Substitutions in an antibody Fv against a SnoaL-like domain-containing protein

We begin with a methionine on a helix of our target, a SnoaL-like domain-containing protein from Rhodobacterales. It offers an antibody both a flexible, nonpolar side chain and a backbone available for hydrogen bonding.

Here is the target: MTDSLHILFEAWGDPSPEARAEKTDAAIGSEFYYSDPNTPAPITTRDAYLEYIAQFSAMMPGAAAKVVAVSEHHGHARATVDFEKDGQRMVRGQYFADLKDGKVVRLIGFTGMGEPD

And here is the starting Fv: VH: QVQLQQSGPRLVRPSQTLSLTCAISGDSVKKPAVGWSWIRQSPSRGLEWLGRTFWFFEWLNDYAVSVKSRITVNPDTSRNQFTLQLNSVTPEDTALYYCARIQASYVRGPSIFKDYWGQGTLVTVSS VL: QSALTQPASVSGSPGQSITISCTGTSSDVVISDDVNWYQQHPDKAPKVLLYEVSLRYSGVSSRFSGSKSGNTASLTISGLQAEDQADYHCSSQIGNELFVFGGGTKLTVL

A model of the two together, with the target as the first chain:
């Protein structure tokens, strides 16, 4: 279950387009929906998602996305993800996911530390 | 049509702060996946990328090591512009300064955003 | 001076091919696969021609091609034309520096 989320975010920041595609294909289902506050619109195809994370790698060379916490129940997951560069967290996100047959089919991200102020 | 229009003083005294503004039309300074950069050019140093600001969930910066201690690049969303501040200037900072919308790294893929450059501002640093 | 070395000038006649090199200055200055080439005409801002060593930017003629071997990237211009007379700059990411430019090469079309 959570292995797919870790693999999915490991693709972020990988400098190899082939490695990003391989990790993404291992993590997502045949149907895939992605959205975060930085996307101009929701992303509904594999190829559009790969293009989006390629832009992350291009904008932030050496950066990575790391899953630091996950909780899940009944095919739903909440993941806290740190976007890091040079060992420092630049941005933290909270992601909500739906999984089907161990694959991510829906992933929606928000910014924030994940706790009430 | 995206255009970058530069403004700012053309003469700055040594030890003062060089400040330039780049106004953006036809695009938003919060455009995702692009960087808002300052580049300078001089006969002795050629082209030098100085730094950028960009939006990814929040405003982030990258600065060249050679100027990191003296540089600040700031967005201004309300005026749709971004600025350069370079502190403690010397005559070696005399150059033609450009603002630009560019990607820092061009990764293989079909979606490469077009680069746009301002008209250039020649800044002289002298007493 | 520049961490990337380019020849100061090259020249060629119309119809010929020329090559401009861009080399890291030492074993500690290693060019990446993120090598870009720019053309700059007098009194104009640079324009990108090639990115990622060999990929042509939109609208760039197939007469421009790029390659990389070891710590040297190369720009080749075939079928040289008068309008190709310009300055040419390379850049590479080096370590954590996002854009490191070469010193530039003046191309003269004879």
């Amino acid at each position: 279950m959570t292995d797919s989320l870790h693999i999915l975010f490991e693709a972020w920041g990988d400098p190899s387009p082939e490695a990003r595609a391989e990790k993404t294909d291992a993590a997502i289902g045949s149907e895939f929906y992605y959205s975060d506050p930085n996307t101009p619109a929701p992303i509904t195809t594999r190829d559009a998602y790969l293009e989006y994370i390629a832009q992350f790698s291009a904008m932030m060379p050496g950066a990575a996305a790391k899953v630091v916490a996950v909780s899940e129940h009944h095919g739903h997951a909440r993941a806290t993800v740190d976007f890091e560069k040079d060992g420092q967290r630049m941005v933290r996100g909270q992601y909500f996911a739906d999984l089907k047959d161990g694959k991510v089919v829906r992933l929606i991200g928000f910014t924030g530390m994940g706790e009430p102020d | 049509q995206v255009q970058l229009q530069q403004s700012g003083p053309r003469l700055v005294r040594p030890s003062q702060t060089l400040s330039l503004t780049c106004a953006i039309s036809g695009d938003s300074v919060k455009k995702p996946a692009v960087g808002w950069s300052w580049i300078r050019q001089s006969p002795s140093r050629g082209l030098e990328w100085l730094g950028r600001t960009f939006w990814f969930f929040e405003w982030l910066n990258d600065y060249a090591v050679s100027v990191k201690s003296r540089i600040t690049v700031n967005p201004d969303t309300s005026r749709n512009q971004f600025t350069l501040q370079l502190n403690s200037v010397t005559p070696e900072d005399t150059a033609l300064y450009y603002c630009a919308r560019i990607q820092a790294s061009y990764v293989r893929g079909p979606s490469i955003f077009k680069d746009y450059w301002g008209q250039g501002t020649l800044v002289t640093v002298s007493s | 001076q520049s961490a990337l070395t380019q020849p100061a000038s090259v020249s060629g006649s119309p119809g010929q091919s020329i090559t401009i090199s861009c080399t890291g200055t030492s074993s500690d200055v290693v060019i990446s696969d993120d090598v870009n080439w720019y053309q700059q005409h007098p009194d104009k801002a640079p324009k990108v021609l090639l990115y990622e060593v060999s990929l042509r930017y939109s609208g760039v003629s197939s007469r421009f091609s790029g390659s990389k071997s070891g710590n040297t990237a190369s720009l080749t211009i075939s079928g040289l034309q008068a309008e190709d007379q310009a300055d040419y700059h390379c850049s590479s990411q080096i370590g954590n520096e996002l854009f490191v430019f070469g010193g530039g090469t003046k191309l003269t079309v004879l």

That methionine is target M59. Antibody residues are marked heavy or light, and numbering runs sequentially along each chain. All the structures and effects we discuss come from computation, and none from experiment. Each variant is compared with the parent sequence, meaning the best design so far.

1. Heavy S111G + light L98G is computed to be unfavorable. In CDR-H3, heavy S111 gives up its packing and hydrogen bond with target E51, while light L98 in CDR-L3 lets go of target P61. A backbone hydrogen bond from heavy S105 to target A58 also disappears. Glycine has no side chain, so lost packing and looser loops may share the blame.

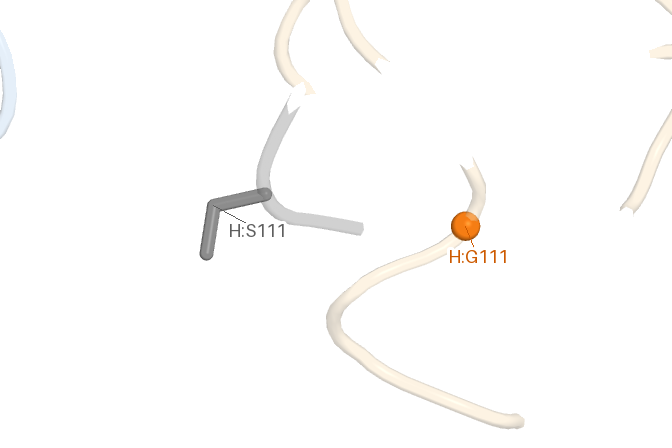
Heavy S111G, with the old binder laid onto the new pose, has its old side chain in gray and the new residue in orange; target residues, blue in other close-ups, are too distant to draw. Only one of the repeated predictions is pictured each time, with dashes for its possible hydrogen bonds; the discussion ignores those that don't recur across predictions.

2. Heavy F113R + light N96F leaves predicted stability about the same. The CDR-H3 arginine loses a faint contact with target Q55, and the CDR-L3 phenylalanine rests on target G62. The hydrogen bonds to target A58 and E51 vanish here too, which suggests they are not essential. We keep the parent sequence.

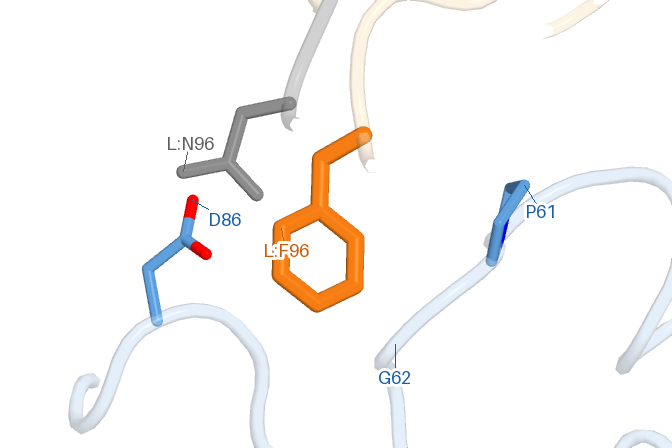
Light N96F is shown with target P61, G62 and D86.

3. Heavy P110A + light L98P is computed to be roughly neutral and is not kept. The CDR-H3 alanine trades target E51 for A54 and Q55. Proline at light 98 still meets target P61, so packing seems to be rearranged without being lost.

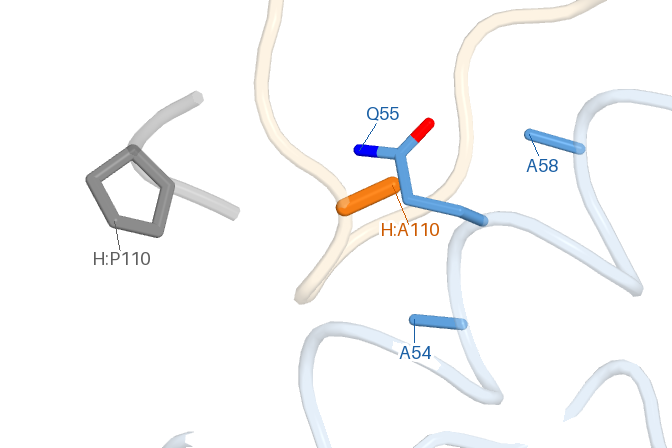
Heavy P110A appears with target A54, Q55 and A58, the old binder laid onto the new pose.

4. Heavy A33P + heavy L60Q is predicted to stabilize the complex. In CDR-H1, proline keeps target Q55 and adds M59, whereas the CDR-H2 glutamine only grazes the target. Nearby, heavy F56 gains target N38 and Y52 but loses F83, and heavy F57 exchanges target P37 for W12. Proline may add packing while stiffening its loop, though neither substitution is tested alone. Both enter the parent sequence.

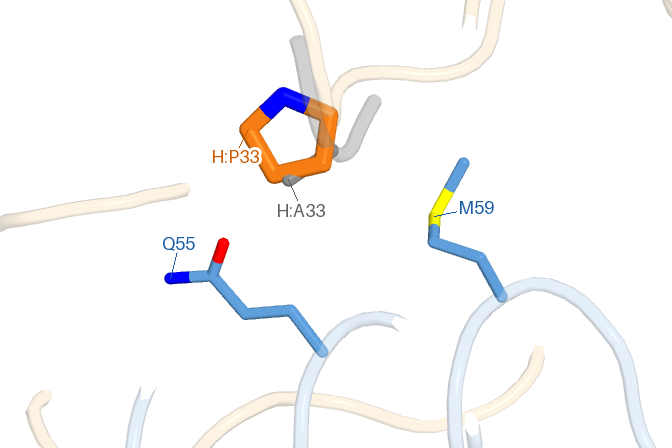
Heavy A33P is shown with target Q55 and M59.

5. Heavy F57P is computed to be strongly unfavorable. In the parent sequence, this CDR-H2 phenylalanine lies against target W12, D36, N38, F83, V91 and T111, with a backbone hydrogen bond to N38. With proline, the antibody cannot be placed reliably. Proline removes the aromatic ring and constrains the backbone, and either could matter.

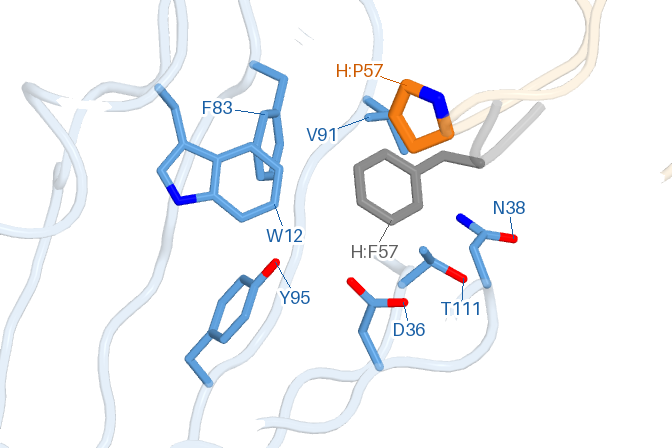
Heavy F57P is drawn with target residues including W12, N38, F83 and V91.

6. For heavy F54W + light N96R, the prediction is a destabilized complex. The CDR-H2 tryptophan still touches target M59 and M60, and the arginine turns a marginal contact with target D86 into a salt bridge. But the pose shifts, and heavy F56 exchanges target Y52 and M60 for W12 and F83. Perhaps the larger side chains disturb their neighbors' fit.

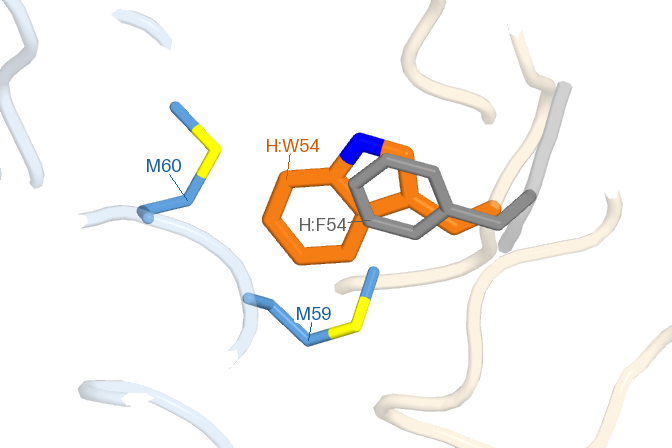
Heavy F54W appears beside target M59 and M60.

7. Heavy F57Q is predicted to destabilize the complex greatly. Phenylalanine's contacts across the target's strands and loops give way to an uncertain binding mode. Glutamine has an ordinary backbone, so the likely problem is a polar amide replacing a broad, nonpolar ring.

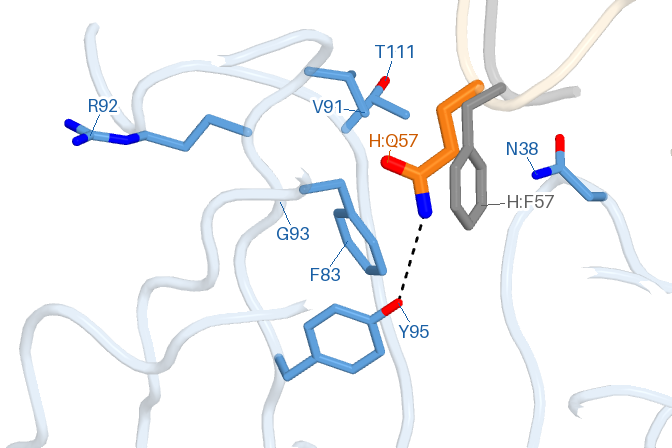
Heavy F57Q is shown with target residues including N38, F83, V91 and Y95.

8. Heavy R52E + heavy F54V + heavy F56I + heavy F113L is computed to be very unfavorable. In the parent sequence, heavy R52 hydrogen bonds to the backbone of target M59, and the rings cover target residues including Y52, Q55, M59 and M60. With the charge reversed and the rings removed, no trustworthy pose remains, and we cannot single out a cause.

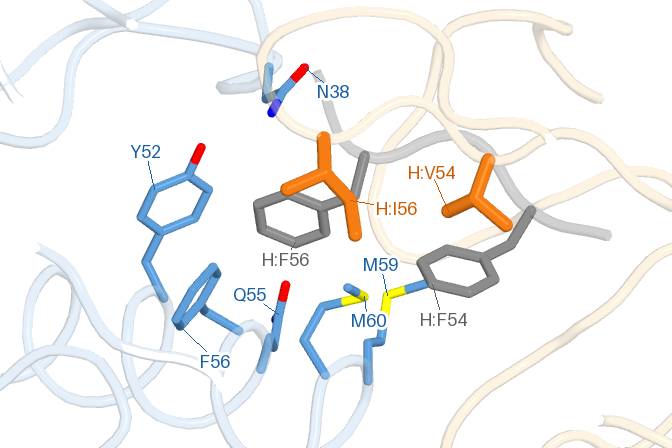
Heavy F56I + heavy F54V appears with target N38, Y52, Q55, F56, M59 and M60.

9. Heavy F57I brings a large predicted destabilization. The packing around target F83 and V91 is replaced by no dependable arrangement. Hydrophobicity alone appears insufficient, probably because a short, branched side chain cannot fill the space of a flat ring.

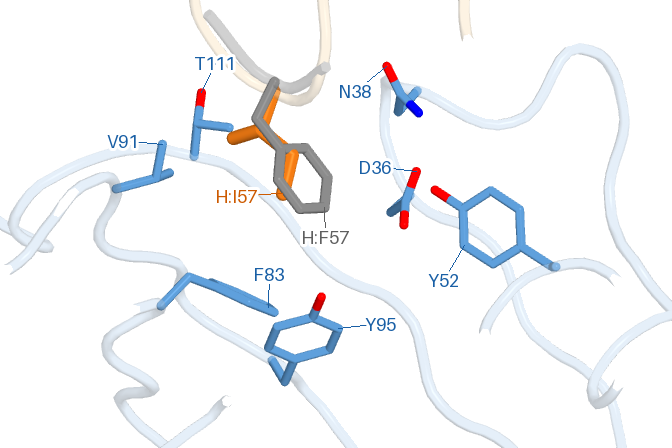
Heavy F57I is drawn with target residues including D36, F83, V91 and T111.

10. Heavy F54Y + heavy E58I + heavy F113K + light Q93Y is computed to be unfavorable. In a shifted pose, heavy Y54 keeps target M59 but loses M60, and heavy I58 moves from target V91 to M60 and M90. Heavy K113 and light Y93 release target Q55 and P61, respectively, and heavy R52 loses its hydrogen bond. These losses plausibly outweigh the new packing.

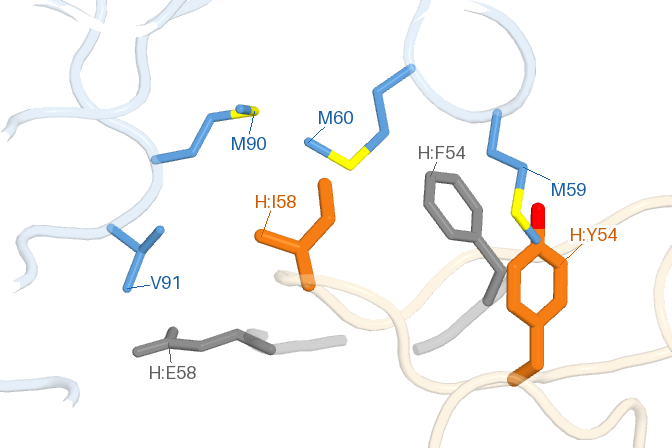
Heavy E58I + heavy F54Y is shown with target M59, M60, M90 and V91.

11. Heavy G35M + heavy F57R + light D34S + light Q93E is predicted to destabilize the complex severely. The model is too uncertain to assign new contacts. Putting a charge where heavy F57 meets target F83 and V91 is a likely cause, though the other substitutions may contribute.

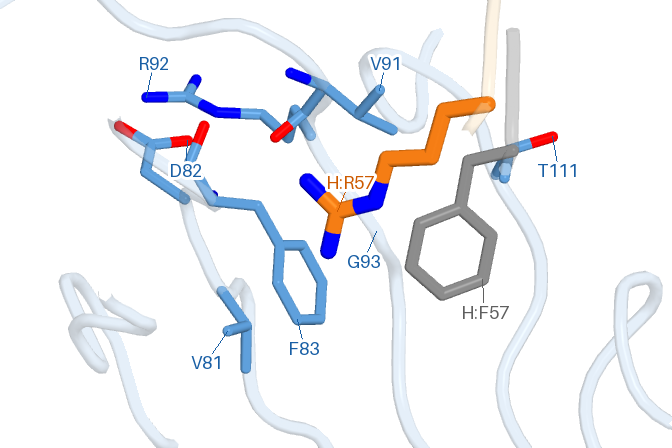
Heavy F57R, laid onto the earlier design's pose, appears with target residues including F83, V91 and R92.

12. Heavy I112K makes essentially no computed difference. This CDR-H3 position goes from brushing target E51 to forming a salt bridge with it. The cost of stripping water from both charges may cancel their attraction. The parent sequence stands.

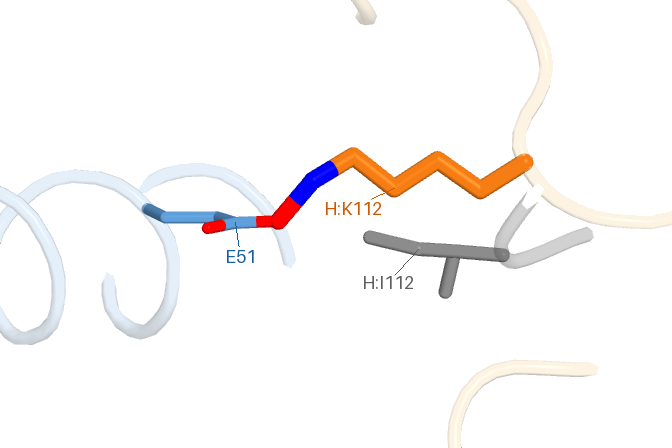
Heavy I112K is shown with target E51.

13. Heavy F54P + heavy F57N is computed to be highly unfavorable. CDR-H2 loses both the ring on target M59 and M60 and the ring that reaches the strands, and no reliable pose emerges. The earlier substitutions at heavy 57 suggest that the latter loss could suffice.

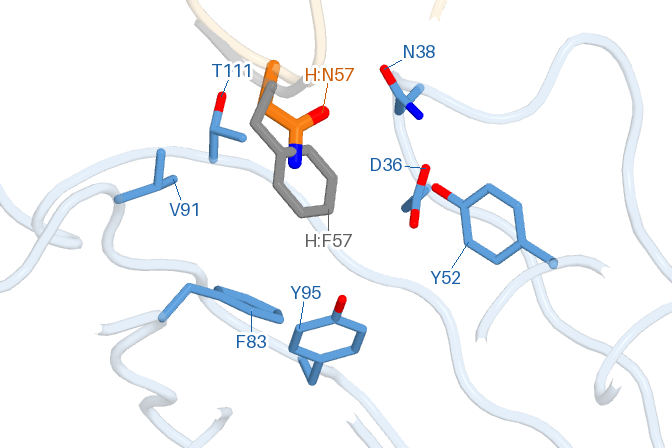
Heavy F57N, laid onto the earlier design's pose, appears with target residues including N38, F83 and V91.

14. With heavy F57M + heavy S105L + heavy I112L + light Q93E, we see a large predicted destabilization. Methionine keeps the backbone hydrogen bond and much of the packing, but no longer lies against target W12 or N38. Heavy L105 only skims target A58, heavy L112 has no lasting contact, and light E93 retains target P61. A flexible chain may be a poor replacement for a ring, although it is not tested alone.

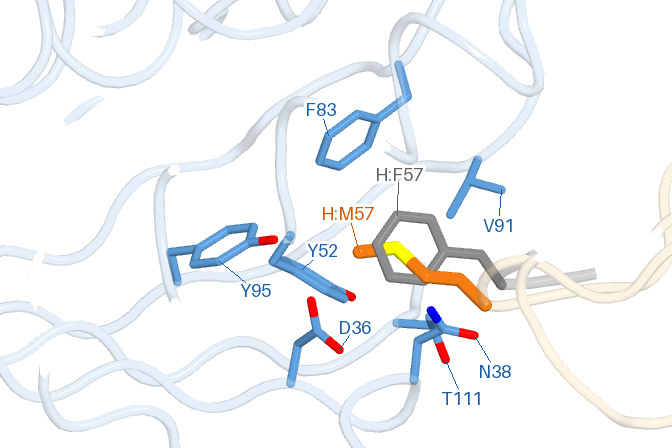
Heavy F57M is drawn with target residues including D36, N38, F83 and T111.

15. Heavy P32F is predicted to stabilize the complex greatly. Proline at this CDR-H1 position touches only target N38, while phenylalanine also reaches target Y52, Q55, M59 and M60. Heavy F56 leaves target Y52 and gains W12, F83 and V91. The new ring probably fills unused space along the helix, outweighing the lost salt bridge between heavy D62 and target K85. We carry it forward.

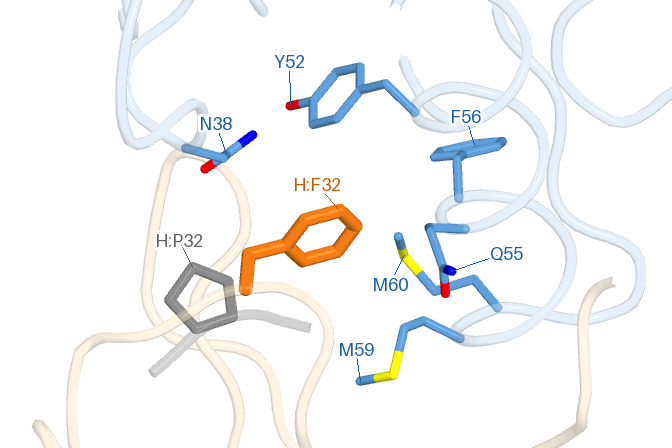
Heavy P32F is shown with target N38, Y52, Q55, F56, M59 and M60.

16. Heavy S28A + heavy W59F + heavy Y106V + heavy K114L is computed to be favorable. None of these positions has a steady target contact beforehand, and only the CDR-H3 valine acquires any, on target A54 and Q55. Heavy P110 and heavy I112 settle onto target A58 as heavy S105 leaves it, while CDR-H1 sheds some methionine contacts. Better seating of CDR-H3 may explain the gain, but the credit belongs to the whole set, which we keep.

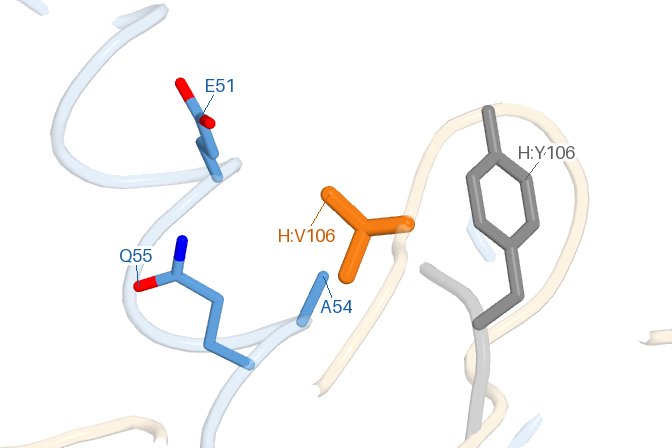
Heavy Y106V appears with target E51, A54 and Q55, the old binder laid onto the new pose.

The best design therefore carries S28A + P32F + A33P + W59F + L60Q + Y106V + K114L, all in the heavy chain. Its interface is confidently modelled, and it is computed to be far more favorable than the start.

Here is its sequence: VH: QVQLQQSGPRLVRPSQTLSLTCAISGDAVKKFPVGWSWIRQSPSRGLEWLGRTFWFFEFQNDYAVSVKSRITVNPDTSRNQFTLQLNSVTPEDTALYYCARIQASVVRGPSIFLDYWGQGTLVTVSS VL: QSALTQPASVSGSPGQSITISCTGTSSDVVISDDVNWYQQHPDKAPKVLLYEVSLRYSGVSSRFSGSKSGNTASLTISGLQAEDQADYHCSSQIGNELFVFGGGTKLTVL

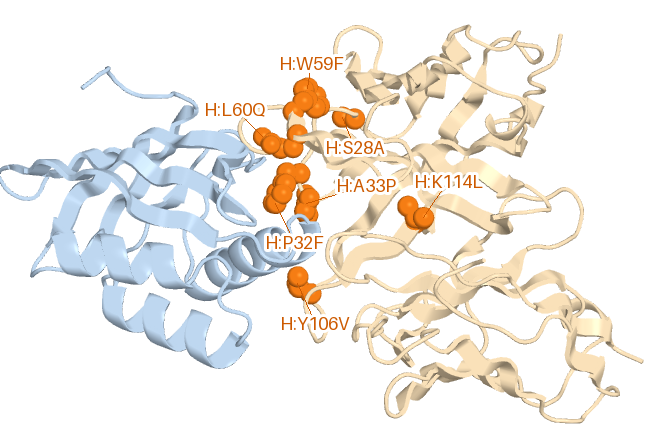
The whole final complex shows the target in pale blue, the binder in pale orange and side chains that differ from the start as orange spheres.

So what does this target want? Above all, the predictions favor phenylalanines: at heavy 57 against the target's strands and its D36 to N38 loop, and at heavy 32 against target Y52, Q55 and M59. Heavy F54 and heavy F56 extend that aromatic surface around target M60, while heavy R52 hydrogen bonds to the backbone of target M59, although these positions are only varied alongside others.

Around this core, the favored design places compact nonpolar residues along the helix, namely heavy P33, V106, P110 and I112, and keeps light Q93 and L98 against target P61. The predictions argue against nonaromatic replacements for heavy F57 and, less directly, against resizing heavy F54 or trimming contacting residues to glycine. Added salt bridges bring no evident gain, so closely fitted nonpolar packing looks like the better route to predicted stability.